Target, an SCP2 domain-containing protein from Aeropyrum: MVQPRFPSKEWAEEFCKTLDSSEKYRSAAKGWVHPILFKISDGGQGFILDLKDGRCLGVQWFDDTSRADAPVIISGRLSDWLDVINGKVNPLTALLTRRLRIEKGDLSLILRYSAAAVAMVSAAQRVGVSGQQ

Starting design, a 92-residue minibinder: NLGALEEELEELREDHRFLKKALEVARSKIERYGDDLEREARELAREFREFERLLKKVRNLEDVRENLPELRRSRDRAKKAAMKVIEIMQRQ

The two are predicted to dock like this:
Amino acid sequence: MVQPRFPSKEWAEEFCKTLDSSEKYRSAAKGWVHPILFKISDGGQGFILDLKDGRCLGVQWFDDTSRADAPVIISGRLSDWLDVINGKVNPLTALLTRRLRIEKGDLSLILRYSAAAVAMVSAAQRVGVSGQQ
Amino acid sequence: NLGALEEELEELREDHRFLKKALEVARSKIERYGDDLEREARELAREFREFERLLKKVRNLEDVRENLPELRRSRDRAKKAAMKVIEIMQRQ
């Protein structure tokens, strides 16, 4: 089956399943109980992952994130998200260089979960890397 | 123009906030990551203090315009130090 392209509802659903089966993510994300809204700022789409204690419980997809909200919101242009997913830039470095931005959420808490962020990128690579360069 | 200078100043202030939090988190994790993190956190602290010193001298947009190259260089050195700290802290 052809893998879904980033971004799409199908991609986000596969991403959540991949995270939920990732032991690296589960271990690194213990204690994290906040849903995260991921926004593609130049396209307007995005999705919320329902993250709890190392599990991904579900996805909410938005064709238009203008009414979407979550306790943590991270945004970026499509090209910047693709660079992170393809491993061209570390996700925390992308925040430091404003390629990704925290629109809502506690920076210190996000930094303390740096290993979980890297595990999320590894899971995303497994979903989307084969079809997008 | 004045809008571009205002944006530059806001970005410098955002970088200052990020670097400060990165240093604080790094210091809280020295026991876990040992001498490697302590060494890199000390470097980050030195570069952050210099960047903060320069930023504190900025009182208006003319100060931004006059000092932007030095501000950018200091901010970039502090960012390089922060990247090393982040690399250590993301180890499991």
């Amino acid at each position: 089956m052809v893998q879904p392209r980033f971004p799409s509802k199908e991609w986000a659903e596969e991403f959540c399943k991949t995270l939920d089966s990732s032991e690296k993510y589960r271990s690194a994300a213990k204690g994290w109980v906040h849903p995260i809204l991921f926004k593609i700022s130049d396209g307007g789409q995005g999705f919320i992952l329902d993250l709890k204690d190392g599990r991904c419980l579900g996805v909410q997809w938005f064709d238009d994130t203008s009414r979407a909200d979550a306790p943590v919101i991270i945004s970026g242009r499509l090209s910047d998200w693709l660079d992170v997913i393809n491993g061209k830039v570390n996700p925390l470095t992308a925040l430091l260089t404003r390629r990704l931005r925290i629109e809502k959420g506690d920076l210190s808490l996000i930094l303390r979960y740096s290993a979980a962020a890297v595990a999320m990128v590894s899971a995303a690579q497994r979903v989307g890397v084969s079809g997008q360069q | 123009n004045l809008g571009a200078l205002e944006e530059e100043l806001e970005e410098l202030r955002e970088d200052h906030r990020f670097l400060k939090k990165a240093l604080e988190v790094a210091r809280s994790k020295i026991e876990r990551y040992g001498d490697d993190l302590e060494r890199e956190a000390r470097e980050l602290a030195r570069e952050f203090r210099e960047f903060e010193r320069l930023l504190k001298k900025v009182r208006n947009l003319e100060d931004v315009r006059e000092n932007l190259p030095e501000l950018r260089r200091s901010r970039d050195r502090a960012k390089k130090a922060a990247m090393k700290v982040i690399e250590i802290m993301q180890r499991q």

The site is a mostly helical patch of target leucines (L92, L95, L96, L107 and L111), bordered by the arginines R98, R101 and R112. The binder meets it with helices 1 and 3 and its C-terminal tail. All structures here are computed, so every effect on binding is a prediction rather than a measurement. Each round makes one or more swaps in the running best binder, initially the starting design.

In round 1, the F18→Y variant looks like a worse predicted binder than the running best. F18, on helix 1, lies against target L95, L96 and L107. The tyrosine cannot be placed reliably, but its hydroxyl may be ill suited to such nonpolar surroundings.

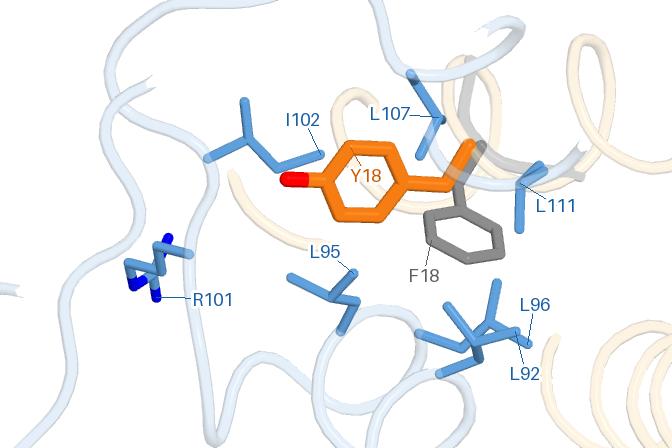
F18→Y, with the old side chain in gray, the new one in orange and target residues, including L95, L96 and L107, in blue. These views use one predicted model apiece and draw its polar contacts as dashes; the text follows the consensus of the predictions, so the two can differ.

What I86→K does in round 2 is sharply reduce predicted binding. I86, on helix 3, rests on target L92. The variant has no dependable pose, though burying a charge among leucines is a likely cost.

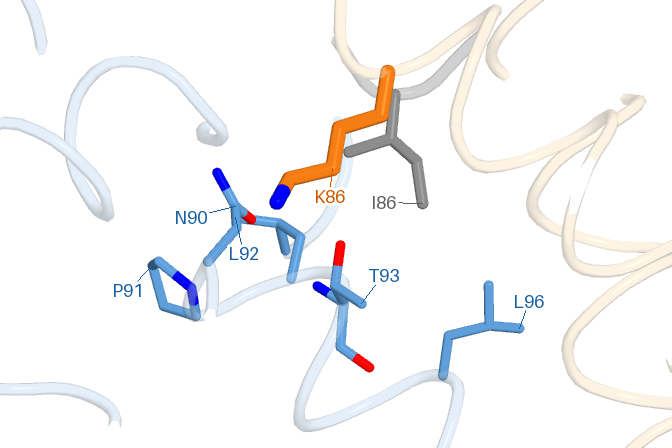
I86→K, overlaid on the earlier pose, near target L92, T93 and L96.

In round 3, D15→E/M89→A seems to diminish modelled affinity. D15, on helix 1, forms a salt bridge with target R98, while M89, on helix 3, only grazes target S114. The new contacts are uncertain, and this round cannot separate the two swaps.

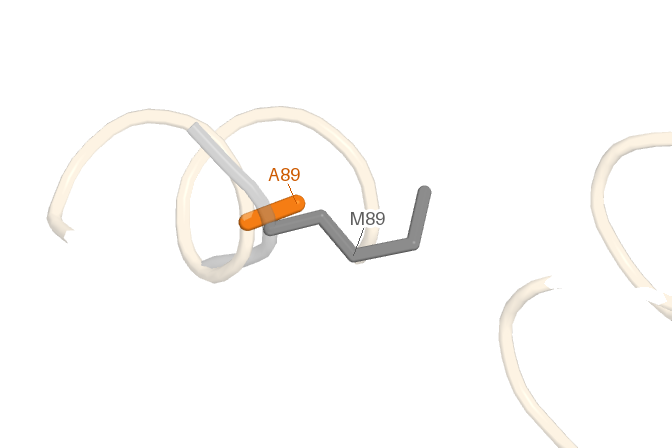
M89→A, overlaid on the earlier pose, with no target residue near enough to draw.

Round 4 tests D15→E alone, and this variant is predicted to bind the target less well than the running best. Glutamate keeps the charge but adds a methylene, so the bridge to target R98 may depend on length, although the pose is too uncertain to show this.

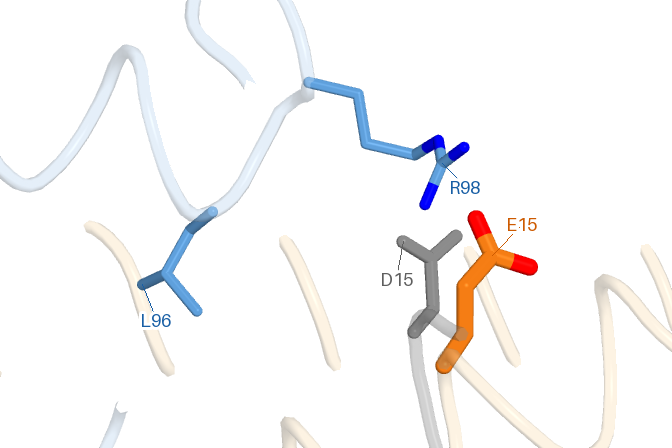
D15→E beside target L96 and R98.

The K79→G/I86→L change in round 5 hurts predicted binding. On helix 3, K79 leans on target L96, close to the like charge of R98, and I86 meets target L92. No reliable pose emerges. Glycine could weaken the helix, or leucine's different branching could fit poorly.

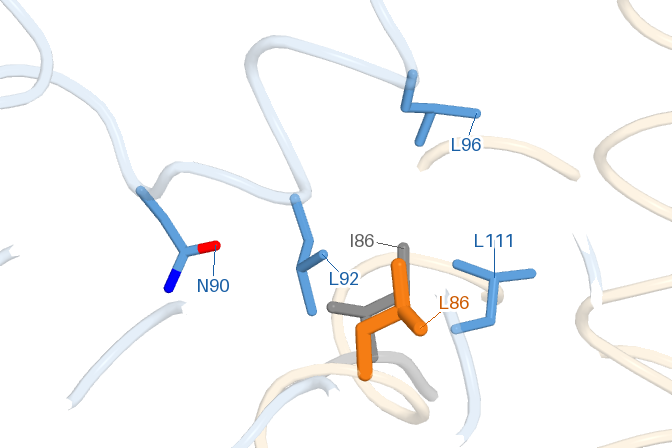
I86→L among target L92, L96 and L111.

In round 6, the K79→Q/I86→F variant looks like a far better binder in the model. Q79 keeps the contact with target L96 without placing a positive charge near R98. F86 reaches target L96 and L111 as well as L92. Elsewhere, binder E14 settles against target R98, while binder E11 loses its backbone hydrogen bond to that arginine. Less repulsion and fuller coverage of the leucines may both contribute, and both swaps are carried forward in the new running best.

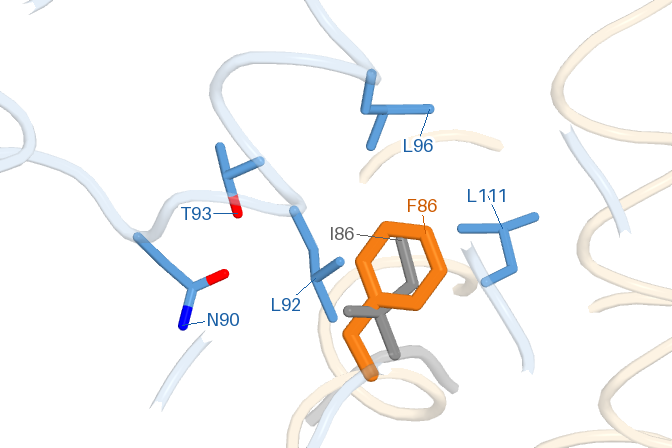
I86→F among target L92, T93, L96 and L111.

The effect of L19→H/F86→M in round 7 is to reduce computed binding. L19, on helix 1, sits against target L96, which histidine hardly reaches. M86 retains target L92 and L96 but not L111, and binder M83 comes away from target T93. Either swap could be responsible, since both thin the nonpolar contact.

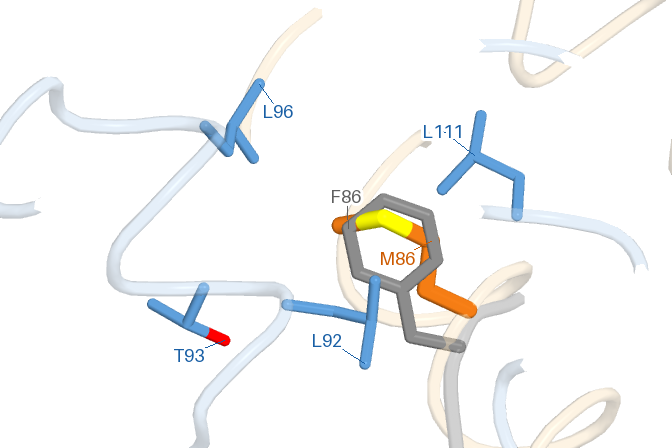
F86→M with target L92, T93, L96 and L111.

In round 8, V25→I seems to diminish predicted affinity greatly. V25, on helix 1, nestles among target S108, L111 and R112. The isoleucine variant cannot be positioned with confidence, but the loss suggests there is little room for an extra methyl group.

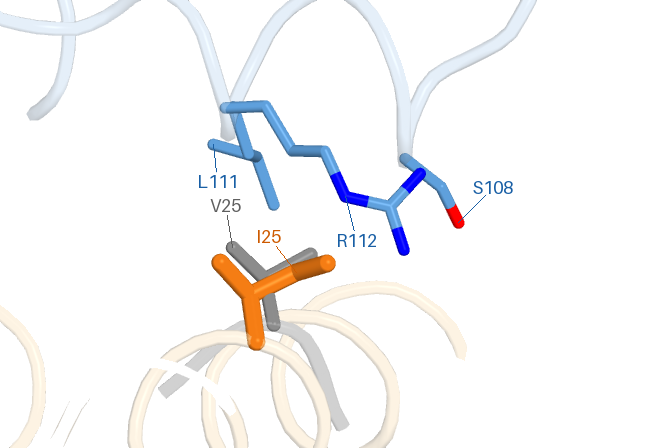
V25→I next to target S108, L111 and R112.

The S28→A/Q92→L variant of round 9 is expected to bind the target far less well than the running best. S28, on helix 1, hydrogen-bonds to target R112, and the binder's terminal Q92 to the backbone of target K24. Neither new side chain can make such a bond, and neither holds a steady contact. At target R98, binder E11 regains its backbone hydrogen bond and binder E14 loses its packing.

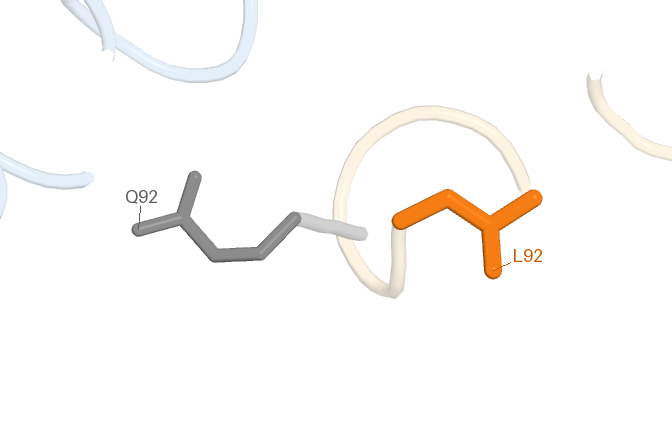
Q92→L, with the old binder overlaid on the new pose and no target residue near enough to draw.

The Q92→L change alone, in round 10, hurts modelled binding. Leucine gives up the bond to target K24 and only brushes target A115. The milder loss suggests that S28→A adds to the damage in round 9. The contacts do not explain how, because the bond from binder S28 to target R112 disappears here too.

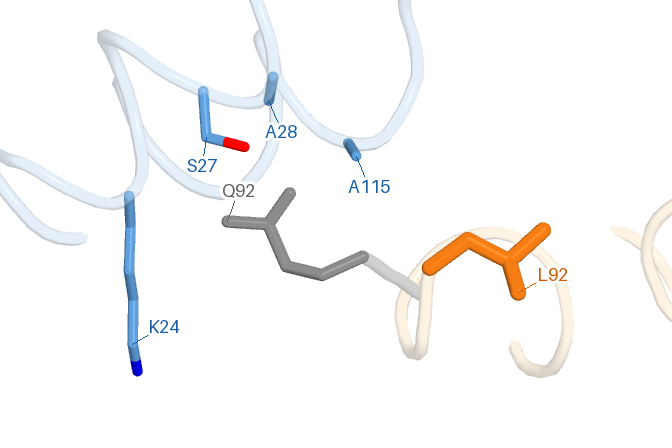
Q92→L near target K24, S27, A28 and A115.

In round 11, the E14→Q variant looks like a worse predicted binder than the running best. E14, on helix 1, lies against target R98 and forms salt bridges with both R98 and R101. Glutamine, similar in size but neutral, makes only glancing contact with R98, which points to the charge as the useful feature.

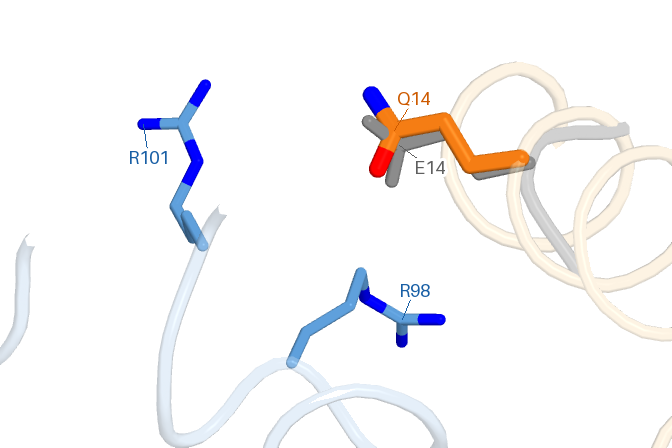
E14→Q facing target R98 and R101.

What E11→Y does in round 12 is reduce predicted binding. E11, on helix 1, both rests on target R98 and pairs with its charge. Tyrosine still lies against the arginine, but the salt bridge goes, as does the packing of binder E14 there. An aromatic ring appears to be no substitute for the acid.

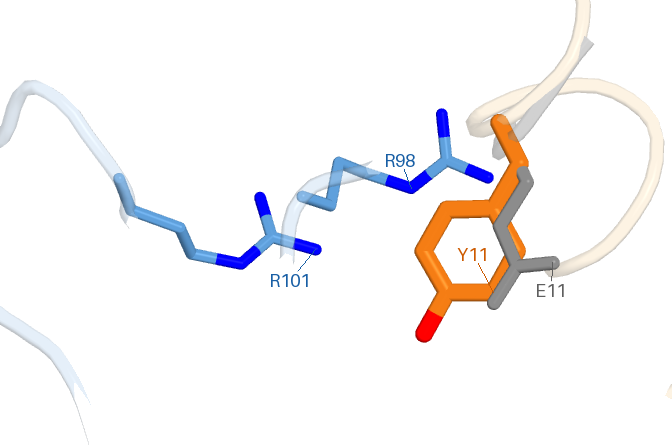
E11→Y facing target R98 and R101.

In round 13, F18→L/K29→M seems to leave computed affinity about intact. Binder F18 spans target L95, L96, L107 and L111, whereas leucine meets L96 and R98. Further along helix 1, M29 stays against target R112 but lacks lysine's hydrogen bond to its backbone. The binder also loses contacts from Q79, F86 and Q92 to target L96, L92 and K24, respectively, while its M89 gains target R112. These contacts do not readily explain the even result, and neither swap is kept.

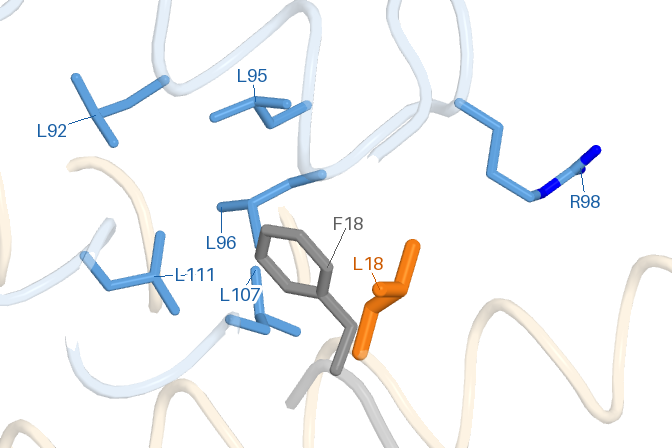
F18→L amid target L95, L96, R98, L107 and L111.

Round 14 applies D15→E to the current running best, and the variant is predicted to be a far worse binder. The salt bridge to target R98 dwindles to a marginal contact. Together with round 4, this suggests that the shorter aspartate puts its carboxylate where the arginine can use it.

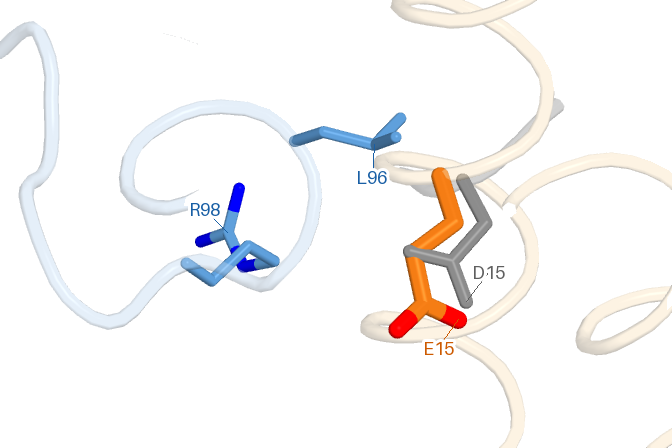
D15→E with target L96 and R98.

The F86→V change in round 15 badly hurts predicted binding. Valine keeps target L92 but falls short of L96 and L111. Binder F18 also trades target L111 for R98, and binder Q79 loses target L96. This single swap supports a role for the large ring at position 86, although it leaves the share of Q79 in round 6 open.

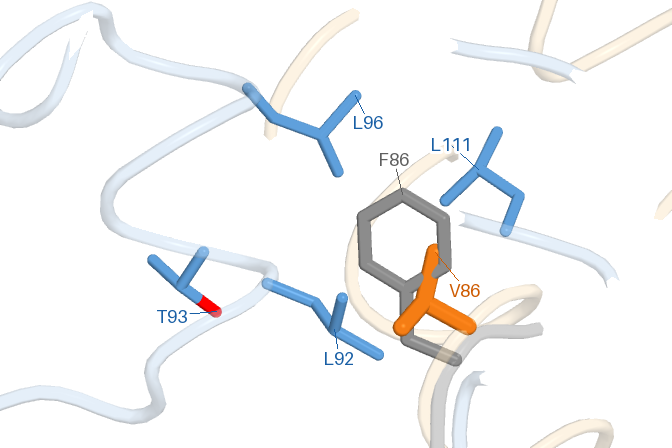
F86→V among target L92, T93, L96 and L111.

In round 16, the K29→H/E40→D variant looks like a far worse binder in the model, with no trustworthy pose. Binder K29 lies along target R112 and bonds to its backbone, while E40, on helix 2, has no steady target contact. Histidine may lack the reach of lysine, but an effect of D40 on the binder's fold cannot be excluded.

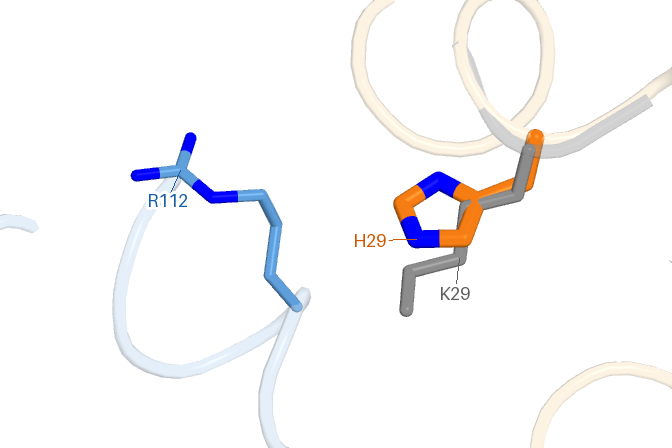
K29→H beside target R112.

In round 17, Q79→W/R91→V seems to diminish modelled affinity severely. Binder Q79 rests on target L96, and R91, in the tail, just skims target A115. The new contacts are unresolved. Tryptophan may crowd the interface, but neither swap is tested alone.

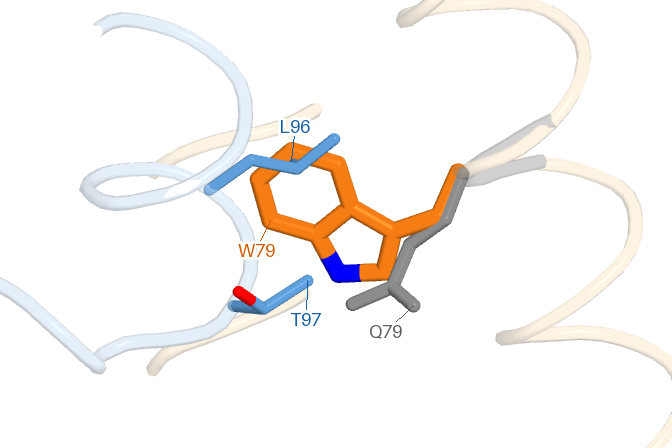
Q79→W, overlaid on the earlier pose, near target L96 and T97.

The A22→L variant of round 18 is predicted to bind the target far better than the running best. A22, on helix 1, scarcely reaches target L111, whereas leucine packs against it. Binder A82 also gains contact with target L96, while binder E14 stops packing against target R98. The larger side chain probably fills a gap over the leucine patch, and the swap is kept.

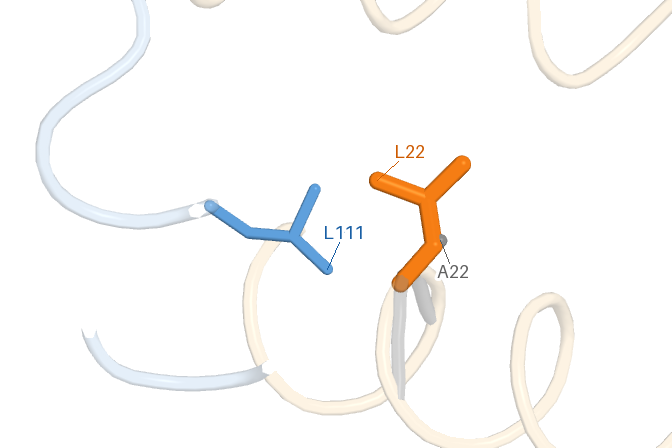
A22→L beside target L111.

The best design overall carries A22→L/K79→Q/I86→F. Its interface is modelled with confidence, and it is predicted to bind far better than the starting design.

Final sequence: NLGALEEELEELREDHRFLKKLLEVARSKIERYGDDLEREARELAREFREFERLLKKVRNLEDVRENLPELRRSRDRAQKAAMKVFEIMQRQ

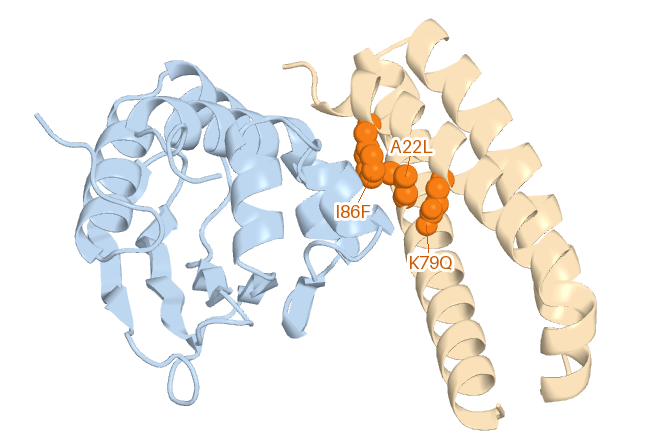
The whole final complex, with the target in pale blue, the binder in pale orange and the side chains of A22→L/K79→Q/I86→F as orange spheres.

The predictions favor a binder that covers the target's leucines with large nonpolar side chains: phenylalanine at 18 and 86 and leucine at 22, with the smaller valine at 25. Around this core, they favor acids facing target R98 and R101, specifically glutamate at 11 and 14 and aspartate at 15, and a glutamine at 92 that can hydrogen-bond to the target backbone. Binder Q79, S28 and K29 also belong to the favored design, though the evidence for them comes only from paired swaps. The changes to avoid are a charged or small side chain at 86, tyrosine at 18, extra length at 15 or 25, loss of charge at 11 or 14, and leucine at 92.